Nanobody variants against a BrnT family toxin

The target is a bacterial BrnT family toxin: MSFEYDPQKAKTNQQKHGVSFAEAEMVFFDPLAIHDLDPDSTTEERFIAVGMGNMGSLLVVVYTLRGDIIRLISARRATKQERKTYETGI

The starting nanobody, numbered sequentially along its chain: QVQLQESGGGLVQPGGSLRLSCAASGFFIRDAEMSWVRQAPGEGREWVSSIVNGIGMIYYADSVKGRFTIARDNVKNTLYLLMDSLKSDDTAVYYCARKSYSEIEPSWGQGTQVTVSS

All structures and outcomes here are computed predictions, and none has been checked by experiment.

1. Problem: What does K99L, in the binder's CDR3, do to the starting design? Solution: It is computed to be strongly unfavorable. Lys99 lies against the target's Ile34 and Ile90, and with leucine there is no reliable model of the complex. Although those neighbors are hydrophobic, the site may need lysine's reach or charged tip. The starting design remains the baseline.

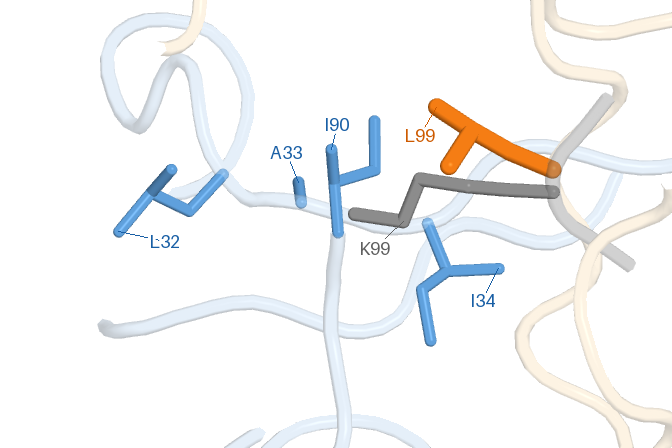
K99L overlaid on the baseline pose, with the old side chain gray, the new one orange, and target residues Leu32, Ala33, Ile34 and Ile90 blue. Only one of the repeated predictions is pictured each time, with dashes for its possible hydrogen bonds; some don't hold up in repeat predictions, and the text doesn't count them.

2. Problem: How does S100A, at the next CDR3 position, fare? Solution: It comes out level with the baseline and is not kept. Ser100 hydrogen-bonds to the target's Asp36, whereas alanine only grazes that residue, Ile34 and Thr85. The hydroxyl's bond therefore seems dispensable.

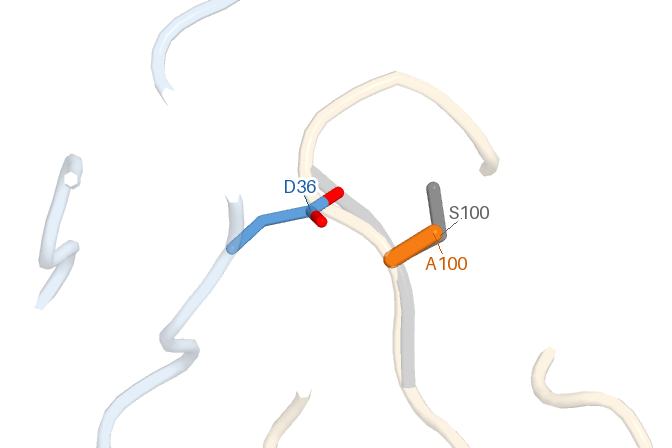
S100A beside the target's Asp36.

3. Problem: What happens with K99M in CDR3? Solution: The design comes out far behind in the prediction. Lysine's packing against target residues Ile34 and Ile90 gives way to an uncertain placement of the binder. Methionine is long and flexible but uncharged, which suggests that length alone is insufficient here.

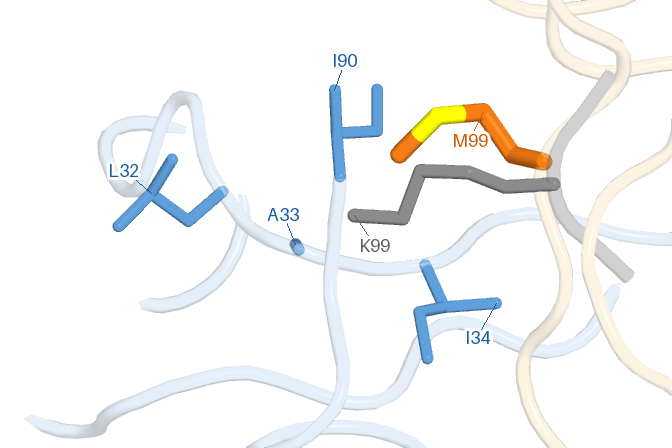
K99M overlaid on the baseline pose, near target residues Leu32, Ala33, Ile34 and Ile90.

4. Problem: What is the effect of I55Y, in CDR2? Solution: It is computed to be about neutral, and the baseline stands. Ile55 rests against the target's Leu65, while tyrosine only skims Leu65 and Gly67. This hydrophobic contact appears to contribute little.

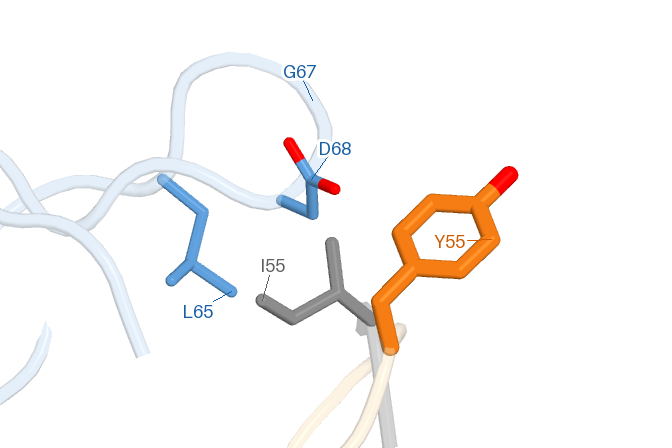
I55Y with the target's Leu65, Gly67 and Asp68.

5. Problem: How does I55F/K99A, changing CDR2 and CDR3 together, compare? Solution: The pair is computed to be highly unfavorable. The original residues meet the target at Leu65, Ile34 and Ile90, but the variant cannot be placed with confidence. Neither mutation is isolated, although the result fits the earlier losses on removing the charge of binder residue 99.

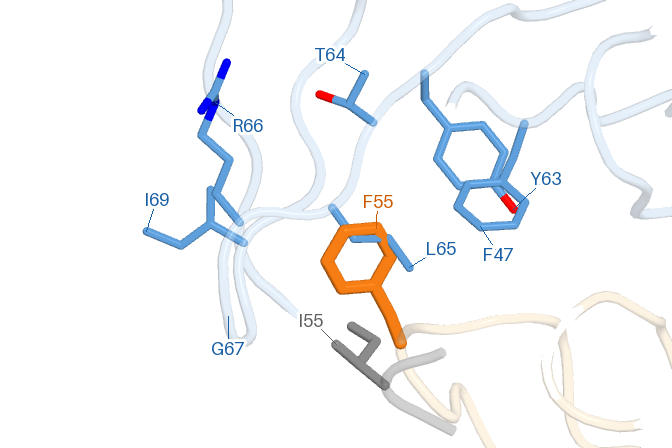
I55F overlaid on the baseline pose, with target residues including Phe47, Tyr63 and Leu65.

6. Problem: What follows from E33M/V52T, in CDR1 and CDR2? Solution: The prediction is essentially unchanged, so the pair is not adopted. The binder's Glu33 lies against target His35 and hydrogen-bonds to its backbone; methionine gives up that bond but spreads over the target's Ala33, Ile34 and His35. Thr52 meets His35 as valine does. Elsewhere, binder Tyr59 and Ile104 gain contact with target Phe28 and Thr85 respectively, while Ile55 leaves target Leu65. These gains and losses may cancel.

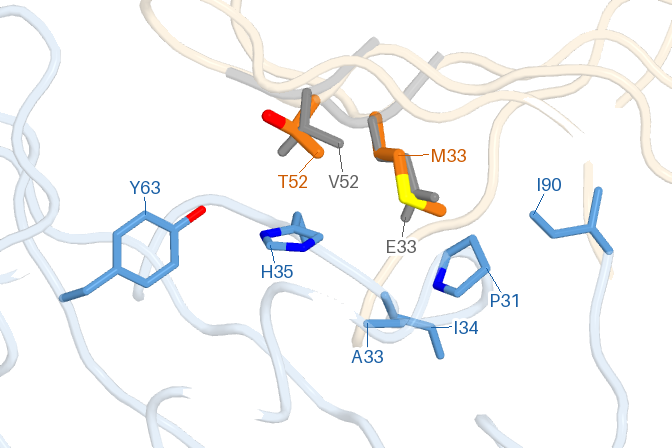
E33M/V52T with target residues including Ala33, Ile34 and His35.

7. Problem: Where does S35G/Y101F, in CDR1 and CDR3, leave the design? Solution: It comes out behind in the prediction. The binder's Ser35 only brushes target Ile90, but its Tyr101 nestles among the target's Asp36, Pro39, Ile48, Val50 and Glu82, hydrogen-bonding to Glu82 and, through its own backbone, to Asp36. The variant has no dependable pose. Losing the tyrosine hydroxyl is a plausible cause, though glycine could also loosen the binder, and the two effects cannot be separated.

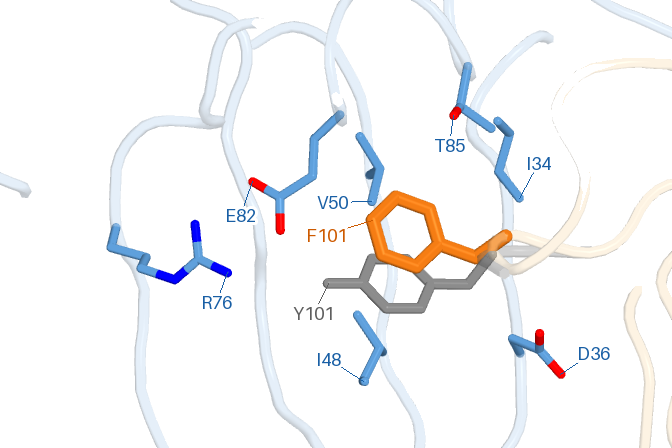
Y101F among target residues including Asp36, Ile48, Val50 and Glu82.

8. Problem: How does K99R, in CDR3, fare? Solution: It is computed to be favorable and becomes the baseline. Arginine keeps lysine's packing against the target's Ile34 and Ile90 and adds hydrogen bonds to the target backbone at Leu32 and Ala33. Its guanidinium group retains the positive charge and can donate to several carbonyl oxygens at once. A preference for such a donor would also explain the results with leucine, methionine and the alanine-containing pair.

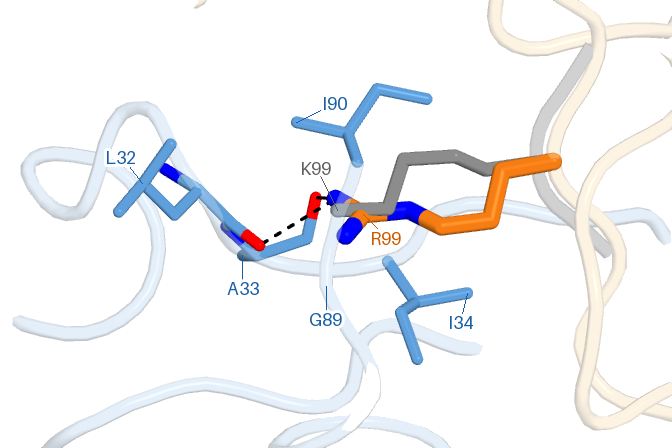
K99R with the target's Leu32, Ala33, Ile34, Gly89 and Ile90.

9. Problem: With Arg99 in place, what does Y59M do in CDR2? Solution: It is computed to be unfavorable. Methionine preserves tyrosine's contact with target Pro31 but cannot supply its hydrogen bond to the backbone of target Phe28. The binder's Trp47 also loses target Pro31 and Leu32, and its Met57 loses target Tyr63. New contacts, including a salt bridge from binder Arg98 to target Asp36, apparently do not compensate, so Tyr59 may help seat this side of the interface.

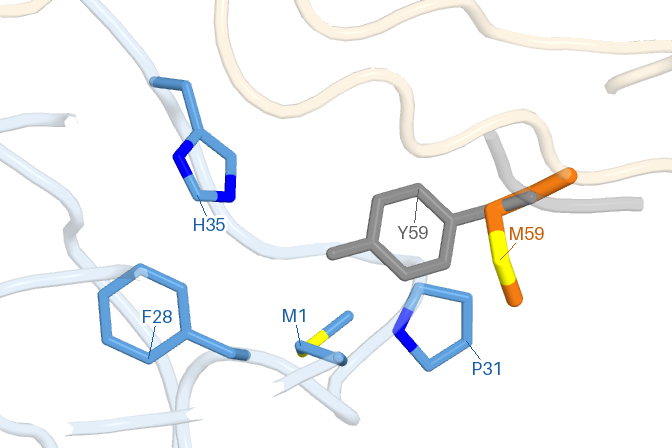
Y59M with the target's Met1, Phe28, Pro31 and His35.

10. Problem: What comes of S100K, in CDR3? Solution: It comes out even with the baseline, and serine stays. A salt bridge to the target's Asp36 replaces serine's hydrogen bond to the same residue. Together with the alanine result, this suggests a tolerant position where pairing charges brings little net benefit.

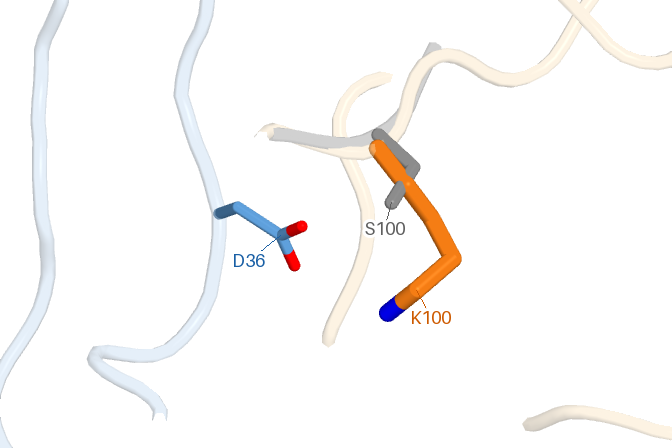
S100K next to the target's Asp36.

11. Problem: How does the design respond to I55D, in CDR2? Solution: It comes out ahead in the prediction, and Asp55 joins Arg99 in the baseline. Before this mutation, Ile55 sits against the target's Asp68; aspartate has no consistent partner on the target. The contacts do not explain the gain, although a polar residue may simply suit a peripheral position near solvent.

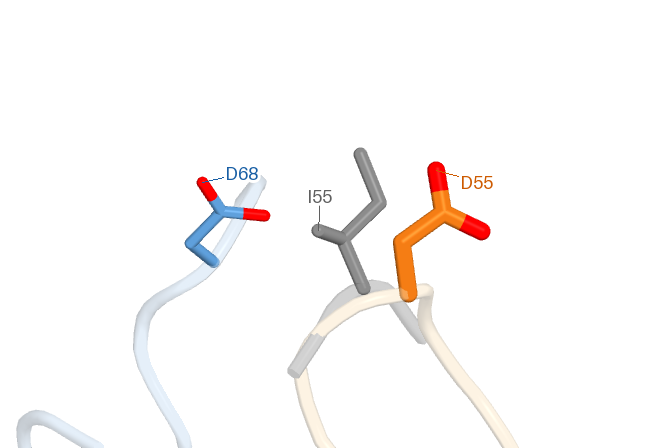
I55D and the target's Asp68.

12. Problem: What is the effect of V52L, also in CDR2? Solution: It is computed to be strongly unfavorable. Leucine touches the target's His35 just as valine does, but the binder's Ser35 and Ala97 lose target Ile90, and its Met57 loses target Tyr63. The longer side chain may act as a wedge, shifting the binder enough to disturb contacts elsewhere.

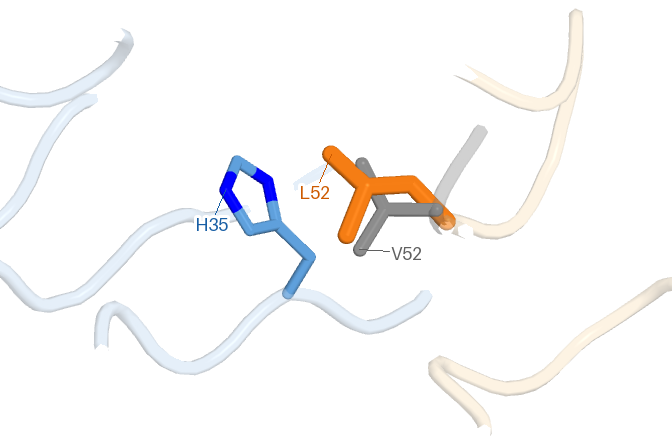
V52L beside the target's His35.

13. Problem: What happens with G56K/P106T, in CDR2 and CDR3? Solution: This design falls far behind in the prediction. Lys56 forms a salt bridge with target Asp68, where glycine has no lasting contact, and Thr106 exchanges proline's packing against target Ile90 for a hydrogen bond to the backbone of Gly89. The binder's Ser35 and Ala97 also lose Ile90, and its Ile104 loses target Lys84. Lost packing or altered loop shapes may outweigh the new polar bonds, but neither mutation can be singled out.

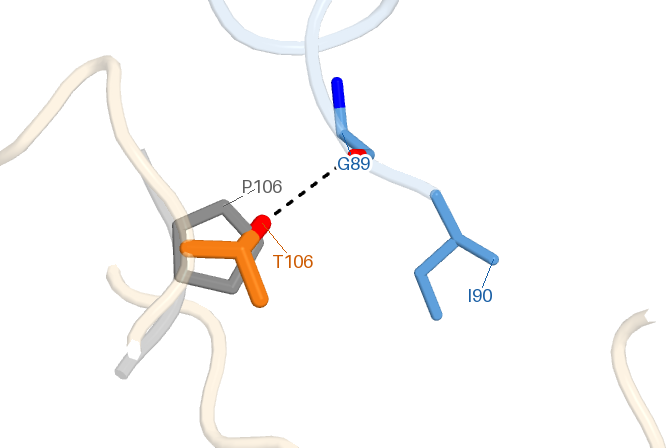
P106T with the target's Gly89 and Ile90.

14. Problem: How does V52D, in CDR2, compare with the baseline? Solution: The prediction puts it far behind. Valine's contact with the target's His35 is replaced by a complex too uncertain to interpret. A likely reason is the cost of stripping water from a carboxylate in a closely packed site.

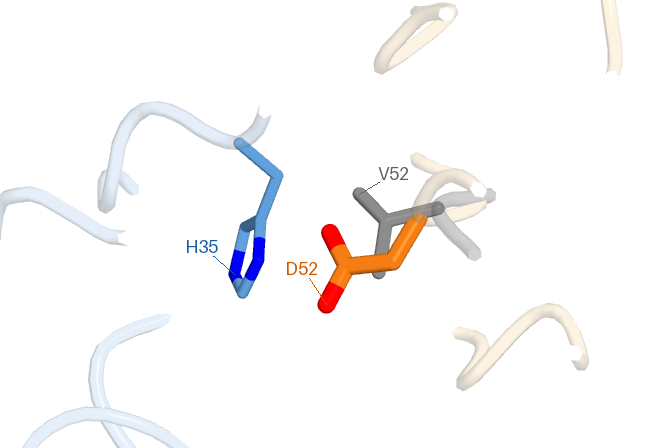
V52D overlaid on the baseline pose, beside the target's His35.

15. Problem: What does the CDR2 pair N53W/M57T do? Solution: It is computed to be very unfavorable. In the baseline, Asn53 lies against target Phe47 and hydrogen-bonds to Tyr63, while Met57 reaches the target's Phe28, Tyr63 and Ile70. No trustworthy arrangement emerges for the variant. Tryptophan may be too bulky, or threonine too short for that hydrophobic patch, or both.

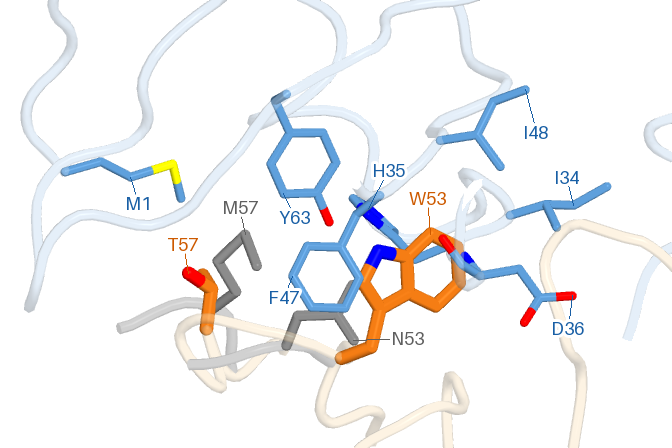
N53W/M57T overlaid on the baseline pose, with target residues including His35, Phe47 and Tyr63.

16. Problem: What results from S35I, in the binder's CDR1? Solution: It is computed to be roughly neutral, leaving the baseline as it is. Serine here rests against target Ile90, whereas isoleucine makes only glancing contact with Gly89 and Ile90. The binder's Ala97 and Arg99 lose Ile90, but Arg99 now touches Gly89 and bonds to its backbone. Binder Ile104 trades packing against target Thr88 for a hydrogen bond from its own backbone. The contacts seem to be redistributed without net gain.

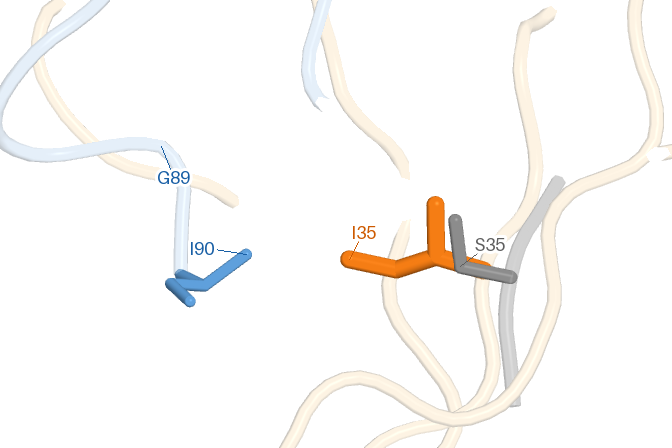
S35I with the target's Gly89 and Ile90.

17. Problem: How does S35D/Y59V, in CDR1 and CDR2, fare? Solution: It comes out behind by a wide margin in the prediction. The baseline's Ser35 contacts target Ile90, and its Tyr59 lies against target Met1 and Pro31 while bonding to the Phe28 backbone. The variant's position on the target is unresolved. Removing the tyrosine is already costly in Y59M, and a charge beside Ile90 could add to that, but their shares are unknown.

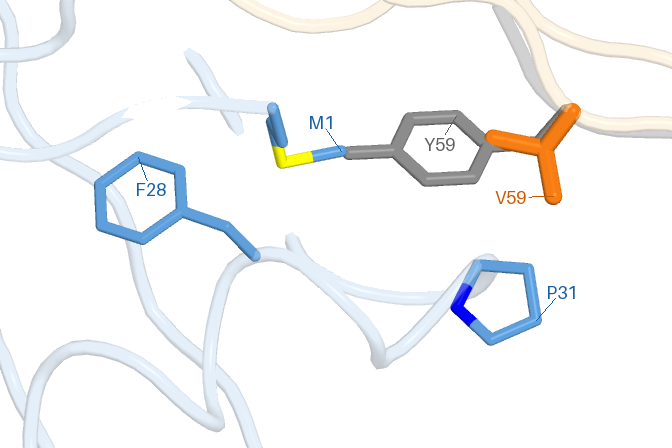
Y59V overlaid on the baseline pose, with the target's Met1, Phe28 and Pro31.

18. Problem: What is the outcome of S35I/V52T, in CDR1 and CDR2? Solution: The pair is computed to be favorable and is carried forward. Thr52 keeps valine's contact with target His35, while the binder's Ile35 only brushes target Gly89 and Ile90 in place of serine's packing against Ile90. Binder Glu33 and Asn53 gain contact with target Ile34 and Asp36 respectively, and Arg99 bonds to the Gly89 backbone. In exchange, Asn53 loses its bond to target Tyr63, and binder Ala97 and Arg99 lose Ile90. Since S35I alone is neutral, adding threonine, a polar match for valine's shape, appears to tip the balance. It may depend on its partner, however, as E33M/V52T brings no gain.

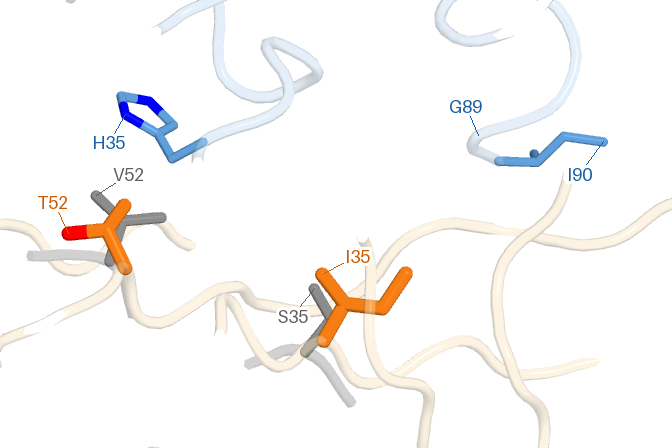
S35I/V52T with the target's His35, Gly89 and Ile90.

The best design overall, S35I/V52T/I55D/K99R, comes out far ahead of the start in the prediction: QVQLQESGGGLVQPGGSLRLSCAASGFFIRDAEMIWVRQAPGEGREWVSSITNGDGMIYYADSVKGRFTIARDNVKNTLYLLMDSLKSDDTAVYYCARRSYSEIEPSWGQGTQVTVSS

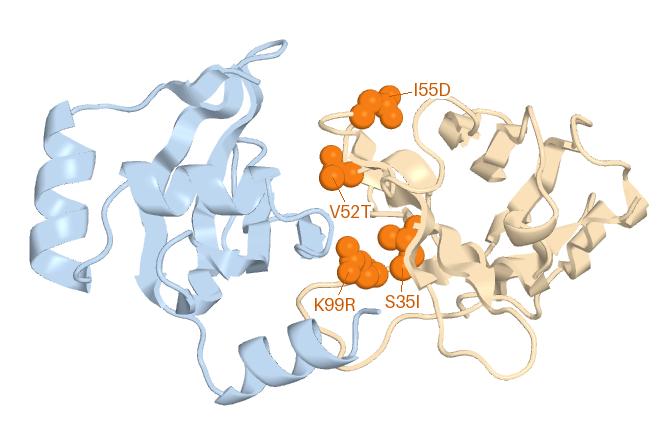
The final complex, with the target pale blue, the binder pale orange and the side chains that differ from the start as orange spheres.

What does this target want from a binder? The predictions favor hydrogen bonds along the target's Leu32 to Asp36 stretch, flanked by packing. The clearest preference is for a long, positively charged donor at binder position 99, with arginine reaching the target backbone at Leu32, Ala33 and Gly89. They also favor a compact, branched threonine or valine at 52 against target His35, and tyrosine at 59 to cover target Pro31 and bond to the Phe28 backbone.

The binder's Tyr101, Asn53, Met57 and Pro106 look worth keeping, though each is changed only alongside another mutation. Its framework residues Trp47 and Trp108 supply further packing, against target Pro31 and Ile90 respectively. Binder position 100 tolerates alanine or lysine, aspartate is preferred at 55, and isoleucine at 35 is favored in combination with Thr52.

The predictions argue against uncharged hydrophobic residues at 99, extra bulk or negative charge at 52, and replacing Tyr59. A new salt bridge is not enough to put a design ahead, particularly when packing is lost elsewhere.